Shaping a nanobody against a Burkholderiales transcriptional regulator

The site on this Burkholderiales transcriptional regulator posed a problem of mixed chemistry. Acidic and basic side chains lay among aromatic and aliphatic ones, spread over helices, strands and loops. A nanobody had to cover the greasy patches without burying polar groups that had no partner. All structures and outcomes here are model predictions, and none has been checked by experiment.

Target sequence: MKVGIATVEKYKARTMAIARGEYVPSADEPKAWFRSLETLAQVLSAKNRALLALIAETNPASLNELVEKAGRAKSNLSRTLRTMESYGLVHFEEGHRREIAPRVTYSGVELEMTFQ

Starting nanobody: QVQLVESGGGLVQAGGSLRLSCAASGFTVSDNNMWWYRQAPGKEREWVAAIIAAFGSTWYADSVKGRFTISRDNAKNTVYLQMNSLKPEDTAVYYCNVKIYYDDGDIESYWGQGTQVTVSA

Predicted starting complex, target first:
């Protein structure tokens, strides 16, 4: 997944320009945008990358199965999953009786940044 | 009580346009990520588009990118899917979805009843 850095104001301006037909984004543009490198580092911390790897390796059948495998409090894990979903790192598949199973959407993350 | 009601589906010729609506109640659209999915006969449900609460970011499946636009109207608590340049492959029941994250850590997925979109050749 390609990611980028932009302020909220610049991202909103870009989104408005796209909606008005004033700007056409290329196919190579980032899929997710972070406010800063510091935010990117927080979302993709070593702990969070270990969680993503655990999800990718085990394909848990439910949230509760992931809670058991991760050995973390359910509320803390759920909060992390919400953040990951908001950045497109995690999605959910549904099974019987509305059970949801977390899945890793991408095998990795690519940051393209220029100094120009 | 969380409810999602889709509308705006119908029959349209290839190359045509439709706008789907998802009226939400029991939660605030702007506080939650909102999703469109579709399911064609005999196929698994597939993700189509998303609008993210925190940043208003929009995401699209590759098959619809450049043709579909997701948006929201917070005053009406409603999410839209504008579908342009429709193809027969877009024929499906379209569903609006929200995932509600509860304080105890439970995550519940809610779906509307769906709205049928049929694109004739």

Residues are numbered sequentially along each chain, not by an antibody scheme. The starting design was the first baseline. Its CDR1 met target R82, E85 and S86, its CDR2 reached from V8 and Y11 to S86, and its CDR3 covered F92 and the residues around it.

The first variant changed binder Y to Q at position 101 and Y to Q at position 110, both in CDR3. Y101 had packed against target R82 and F92 and hydrogen-bonded to E85, while Y110 had no steady contact. The variant ranked far worse, with no reliable binding pose. Losing the ring at 101 was a plausible cause, but the two substitutions could not be separated.

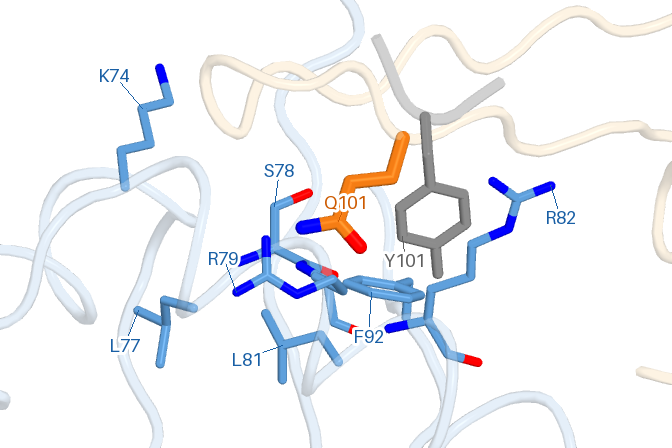
Y to Q at position 101, laid onto the baseline pose near target R82 and F92, with the old side chain gray, the new one orange and target residues blue. In every panel, a dashed line is a polar contact in that particular model; only those that persist from model to model count as bonds in the text.

Next came S to L at position 57 in CDR2 and G to A at position 105 in CDR3. Binder S57 had hydrogen-bonded to and packed on target Y11, and the G105 backbone had bonded to target S78. The predicted effect was strongly negative, and the pose became uncertain. Leucine lacks a hydroxyl and alanine restricts the backbone more than glycine, so either could have been responsible.

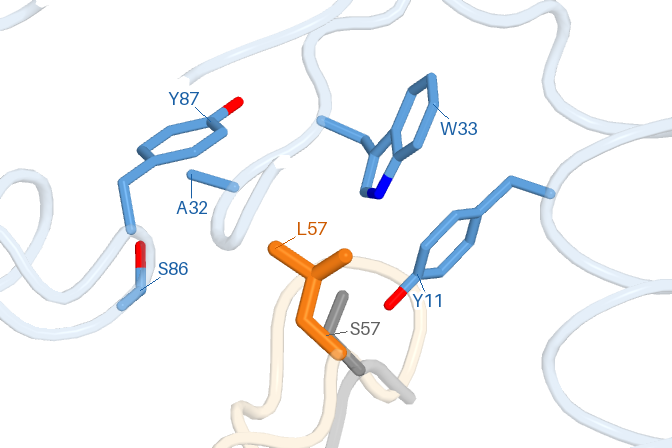
S to L at position 57, with target Y11 and W33.

Binder N32 in CDR1, which only grazed target R82, was changed from N to H. This ranked far worse and gave no dependable pose. So faint a contact did not explain the result, though the asparagine may have supported the loop's shape.

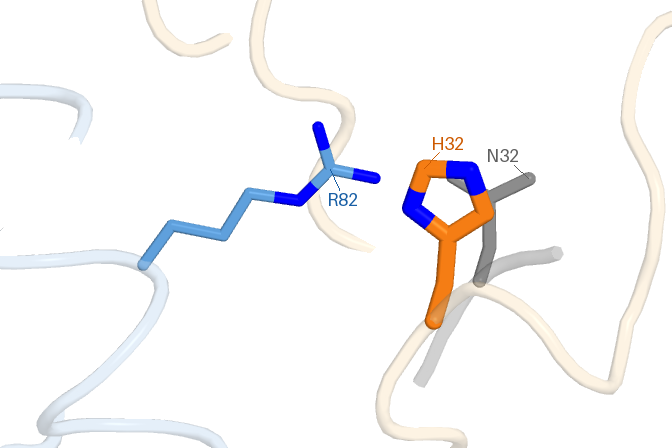
N to H at position 32, with target R82.

The substitution S to Y at position 109 replaced a CDR3 hydrogen bond donor to target E94. Its predicted effect was large and negative, leaving no credible complex. A ring probably could not fit where the short serine had reached the carboxylate.

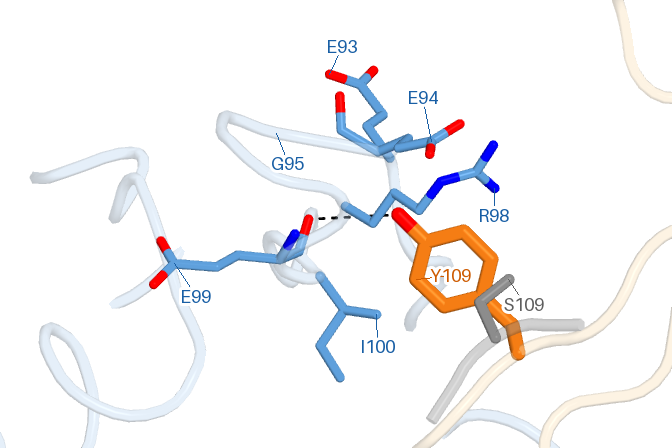
S to Y at position 109, with target E94 and I100.

Y to R at position 110 altered only the binder tyrosine that lacked a steady target contact. The variant ranked far worse and could not be placed reliably. The tyrosine may have supported CDR3 itself, or the new charge may have been unwelcome near target R98.

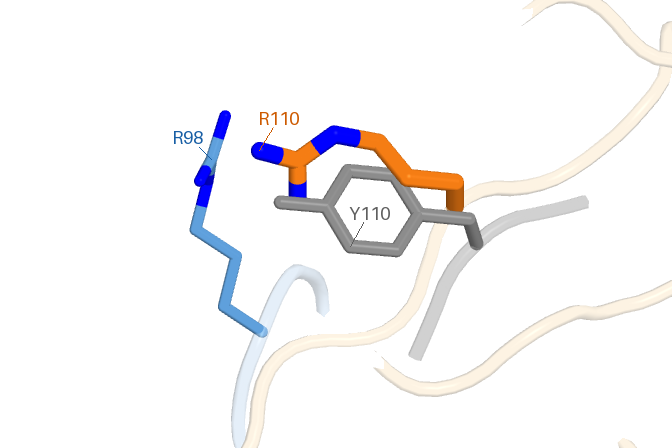
Y to R at position 110, with target R98.

Another variant combined Y to N at position 101 with Y to D at position 110, replacing the binder ring on target R82 and F92 and the one without a steady partner. It ranked far worse, again without a trustworthy pose. Neutral, positive and negative replacements at 110 had all accompanied a loss, which suggested a structural role and left the contribution of 101 unresolved.

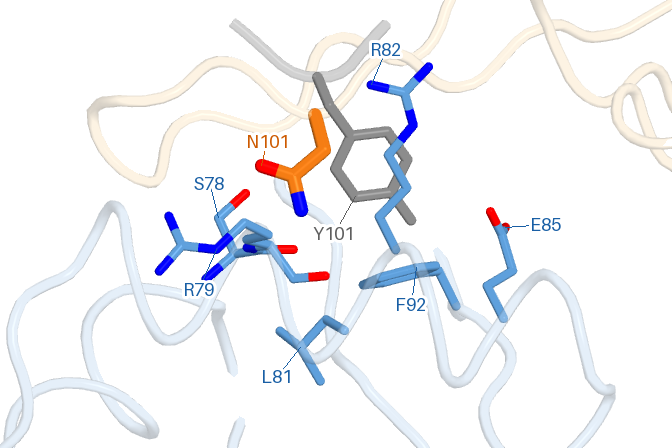
Y to N at position 101, laid onto the baseline pose near target R82, E85 and F92.

In CDR2, F to Y at position 55 added a hydroxyl to a ring that packed on target V8 and R35. The variant ranked better and became the baseline. The ring now lay against target V8 and Y11. Tyrosine probably suited this partly polar patch by keeping the aromatic surface while offering a polar tip.

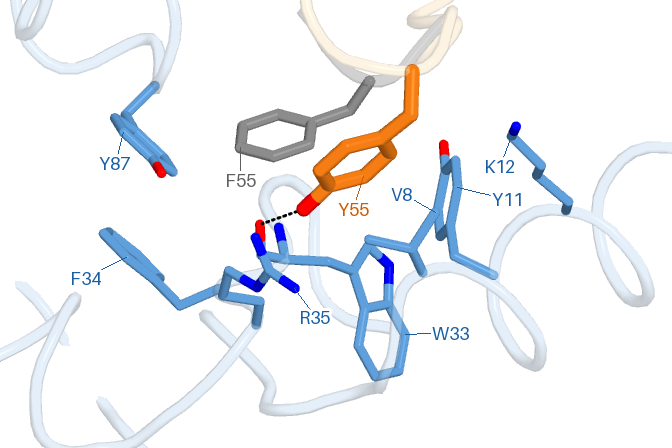
F to Y at position 55, with target V8, Y11 and R35.

G to K at position 105 was paired with S to T at position 109, at the binder residues that hydrogen-bonded to target S78 and E94. The predicted effect was strongly negative, with no settled pose. Lysine may have been repelled by target K74, or the branched threonine may have fitted poorly.

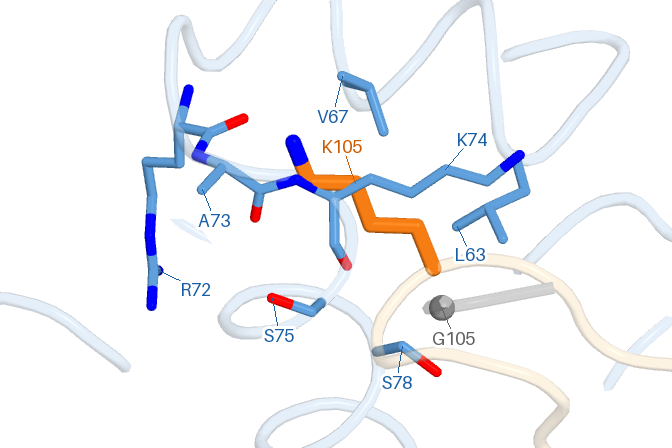
G to K at position 105, laid onto the baseline pose near target K74 and S78.

Binder I52 in CDR2, which packed on target S86, was changed from I to K. This ranked far worse. The lysine still touched S86 and bonded to the target E85 backbone, but binder N33 lost its bond to S86, and packing by binder S57 and W59 diminished. The new bond probably did not repay the cost of confining a charge there.

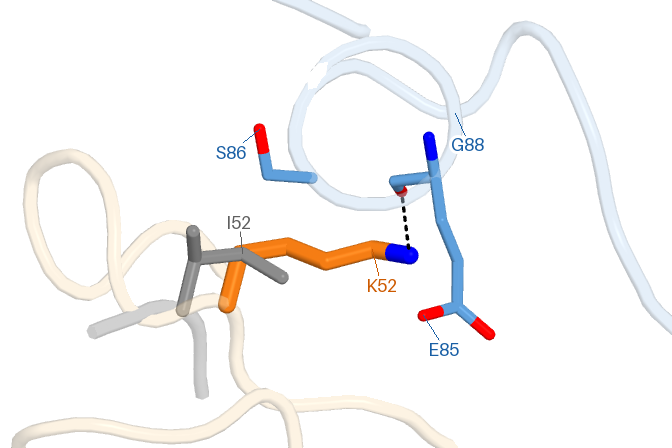
I to K at position 52, with target E85 and S86.

D to R at position 104 reversed a CDR3 charge that lay just within reach of target K74 and S75. The variant ranked worse. Arginine made equally slight contact, so the likely reason was electrostatic: a positive charge now sat near K74.

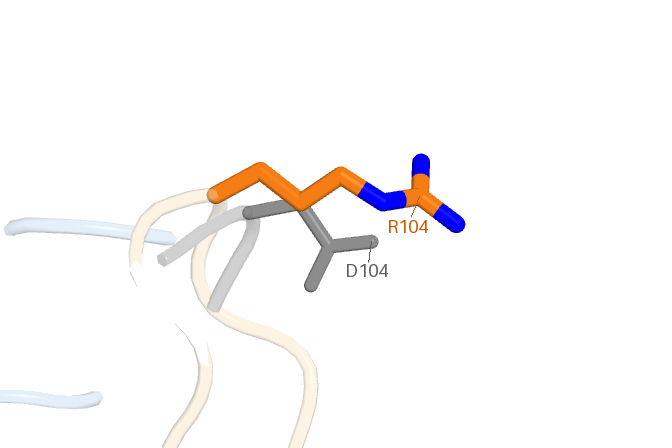
D to R at position 104, with no target residue close enough to be drawn.

W to N at position 35 came together with I to L at position 52. These binder residues had packed on target E85 and S86, respectively. The predicted effect was positive, and both were carried into the baseline. N35 made no steady contact, and L52 only brushed target S86 through G88. However, binder N33 traded its bond to S86 for one to the E85 backbone, and binder A54 gained a backbone-to-backbone bond with S86, while binder D31 lost its bond to target R82. The pair may have let the loops settle differently against the helix, though neither could be credited alone.

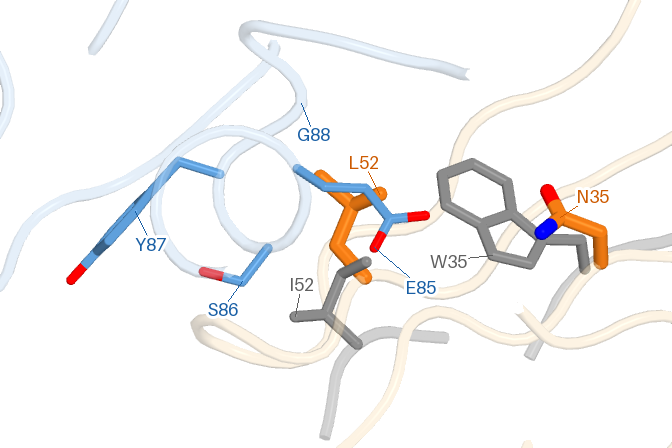
I to L at position 52 and W to N at position 35, with target E85 through G88.

Binder K99 in CDR3, by now only packing on target F92, was changed from K to R. The variant ranked far worse. Arginine formed salt bridges with target E85 and E94, yet binder N33, A54 and W59 lost their bonds to the target backbone. The larger head group apparently gained its ion pairs by displacing more valuable contacts.

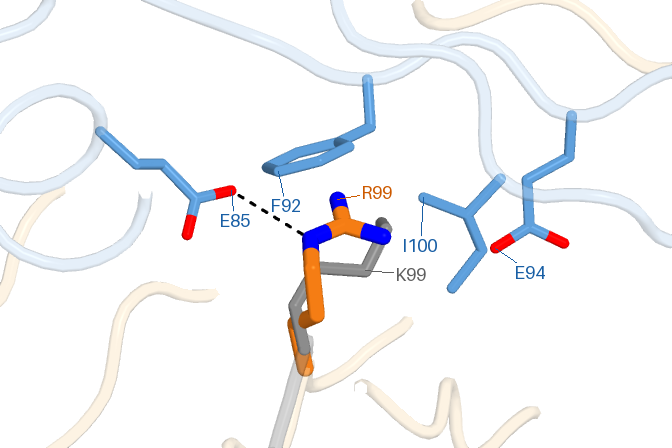
K to R at position 99, with target E85, F92 and E94.

S to Y at position 57 replaced the small binder residue that hydrogen-bonded to target Y11. The predicted effect was large and negative. The new ring packed on Y11 without that bond, and binder N33 and A54 lost their backbone partners at target E85 and S86. Bulk here probably shifted CDR2 out of place.

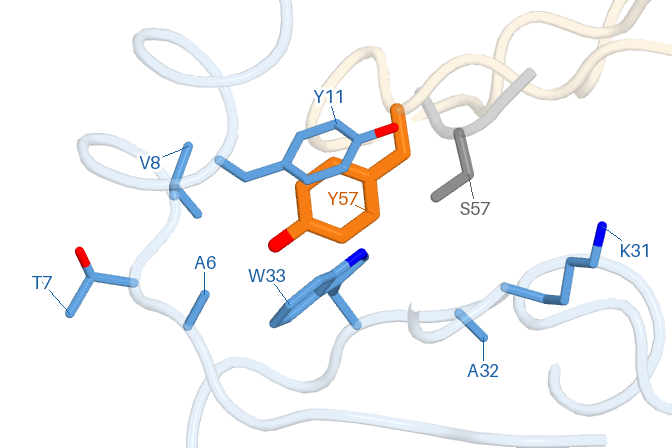
S to Y at position 57, with target Y11 and W33.

I to L at position 107 altered a CDR3 side chain nestled against target L63, F92 and I100. It ranked worse. Leucine kept F92 and I100 but no longer reached L63, suggesting that this hydrophobic patch favored isoleucine's branching.

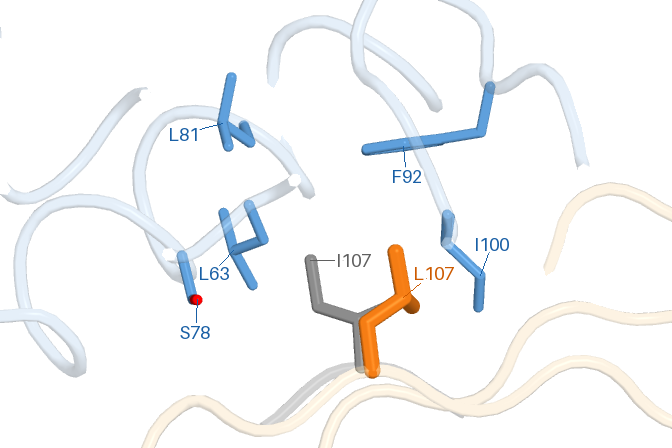
I to L at position 107, with target L63, F92 and I100.

N to H at position 33 was combined with G to Y at position 105. Binder N33 had packed on target E85 and bonded to its backbone, while G105 had bonded to target S78. The variant ranked far worse and lacked a convincing pose. Both substitutions added bulk at close polar contacts, so either might have caused crowding.

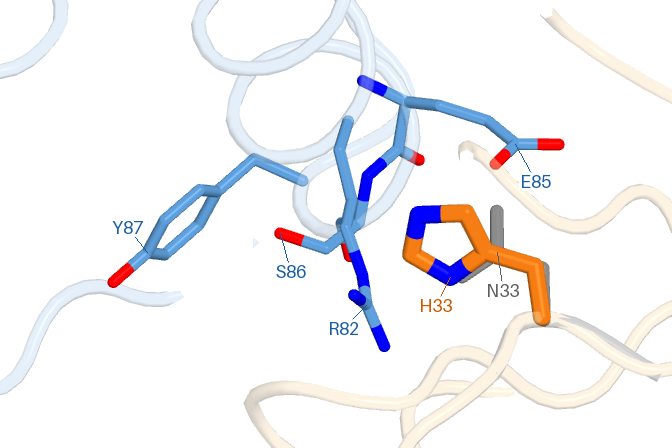
N to H at position 33, laid onto the baseline pose near target E85 and S86.

Y to G at position 55 was joined by Y to F at position 101. In this baseline, binder Y55 bonded to the target A6 backbone and packed broadly around V8, Y11 and W33, while Y101 packed on target L81, R82, E85 and F92 and bonded to E85. The predicted effect was about neutral, so the baseline stayed. G55 kept little contact, whereas F101 retained the packing without the hydrogen bond. New polar contacts, including a salt bridge from binder K99 to target E94, may have offset the losses.

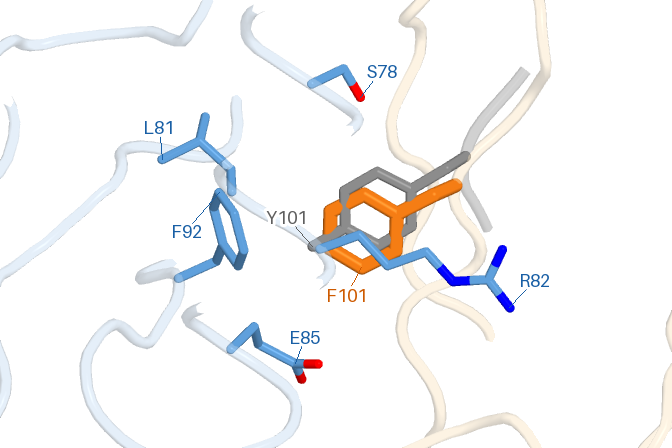
Y to F at position 101, with target L81, R82, E85 and F92.

A to H at position 54 accompanied S to T at position 57. Binder A54 had packed on target S86 and Y87 and shared a backbone bond with S86, and S57 had bonded to target Y11. This ranked better, and both entered the baseline. H54 kept alanine's contacts and added a bond to the target W33 backbone, while T57 preserved the Y11 bond and binder Y55 lost some packing. The added bond may have helped, but neither substitution was tested alone.

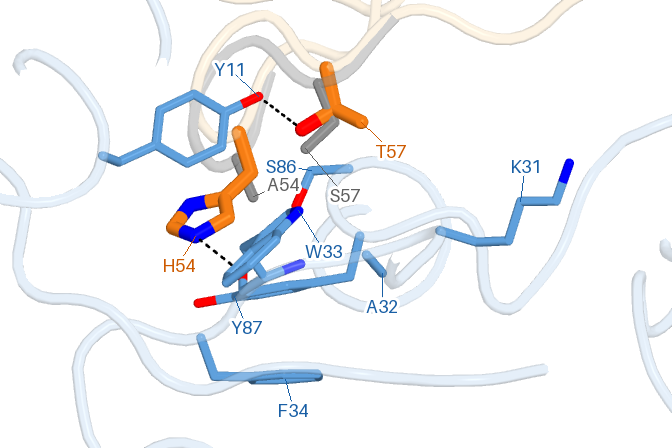
A to H at position 54 and S to T at position 57, with target Y11, W33, S86 and Y87.

H to Y at position 54 then replaced the binder histidine that linked target W33 and S86. The predicted effect was strongly negative, with no reliable pose. Tyrosine was probably too long for a space that had accepted alanine and histidine.

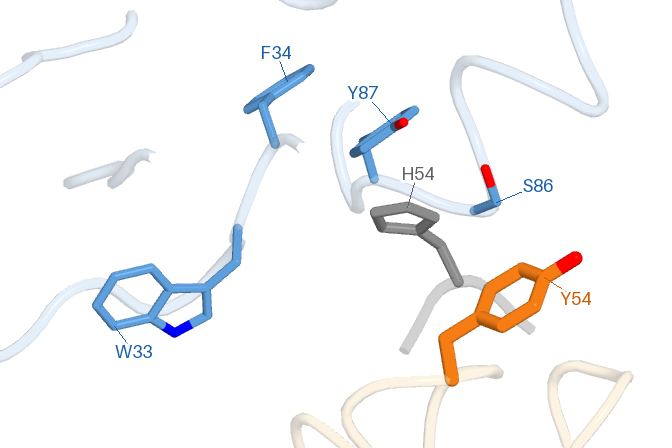
H to Y at position 54, with target W33, S86 and Y87.

The best design overall therefore carried N35, L52, H54, Y55 and T57. It ranked far better than the start, and its interface was predicted with confidence.

Final nanobody: QVQLVESGGGLVQAGGSLRLSCAASGFTVSDNNMNWYRQAPGKEREWVAAILAHYGTTWYADSVKGRFTISRDNAKNTVYLQMNSLKPEDTAVYYCNVKIYYDDGDIESYWGQGTQVTVSA

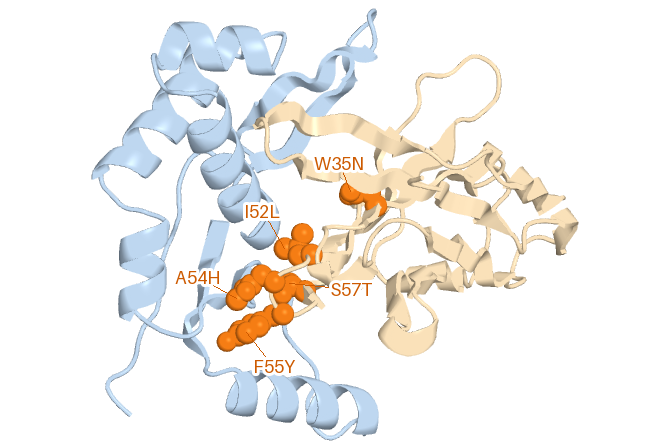
The whole final complex, with the target pale blue, the binder pale orange and side chains that differ from the start as orange spheres.

For this target, the predictions favored a CDR2 with histidine at 54 bonding to the target backbone, an uncharged aliphatic residue at 52 and a small hydroxyl side chain at 57 facing target Y11. Tyrosine outranked phenylalanine at 55, although one paired variant tolerated glycine. Binder N33 against target E85 and W59 against target K31 and G88 remained part of the interface.

In CDR3, they favored keeping lysine at 99, an aromatic ring at 101 and isoleucine at 107 around target F92, with acidic residues at 104 and 106 near target K74. Binder N32 and Y110 were best left alone despite their scant contact, as was G105, though it was only changed in pairs. The predictions argued against large rings at 54, 57 and 109, and against gaining salt bridges at the expense of hydrogen bonds to the target backbone.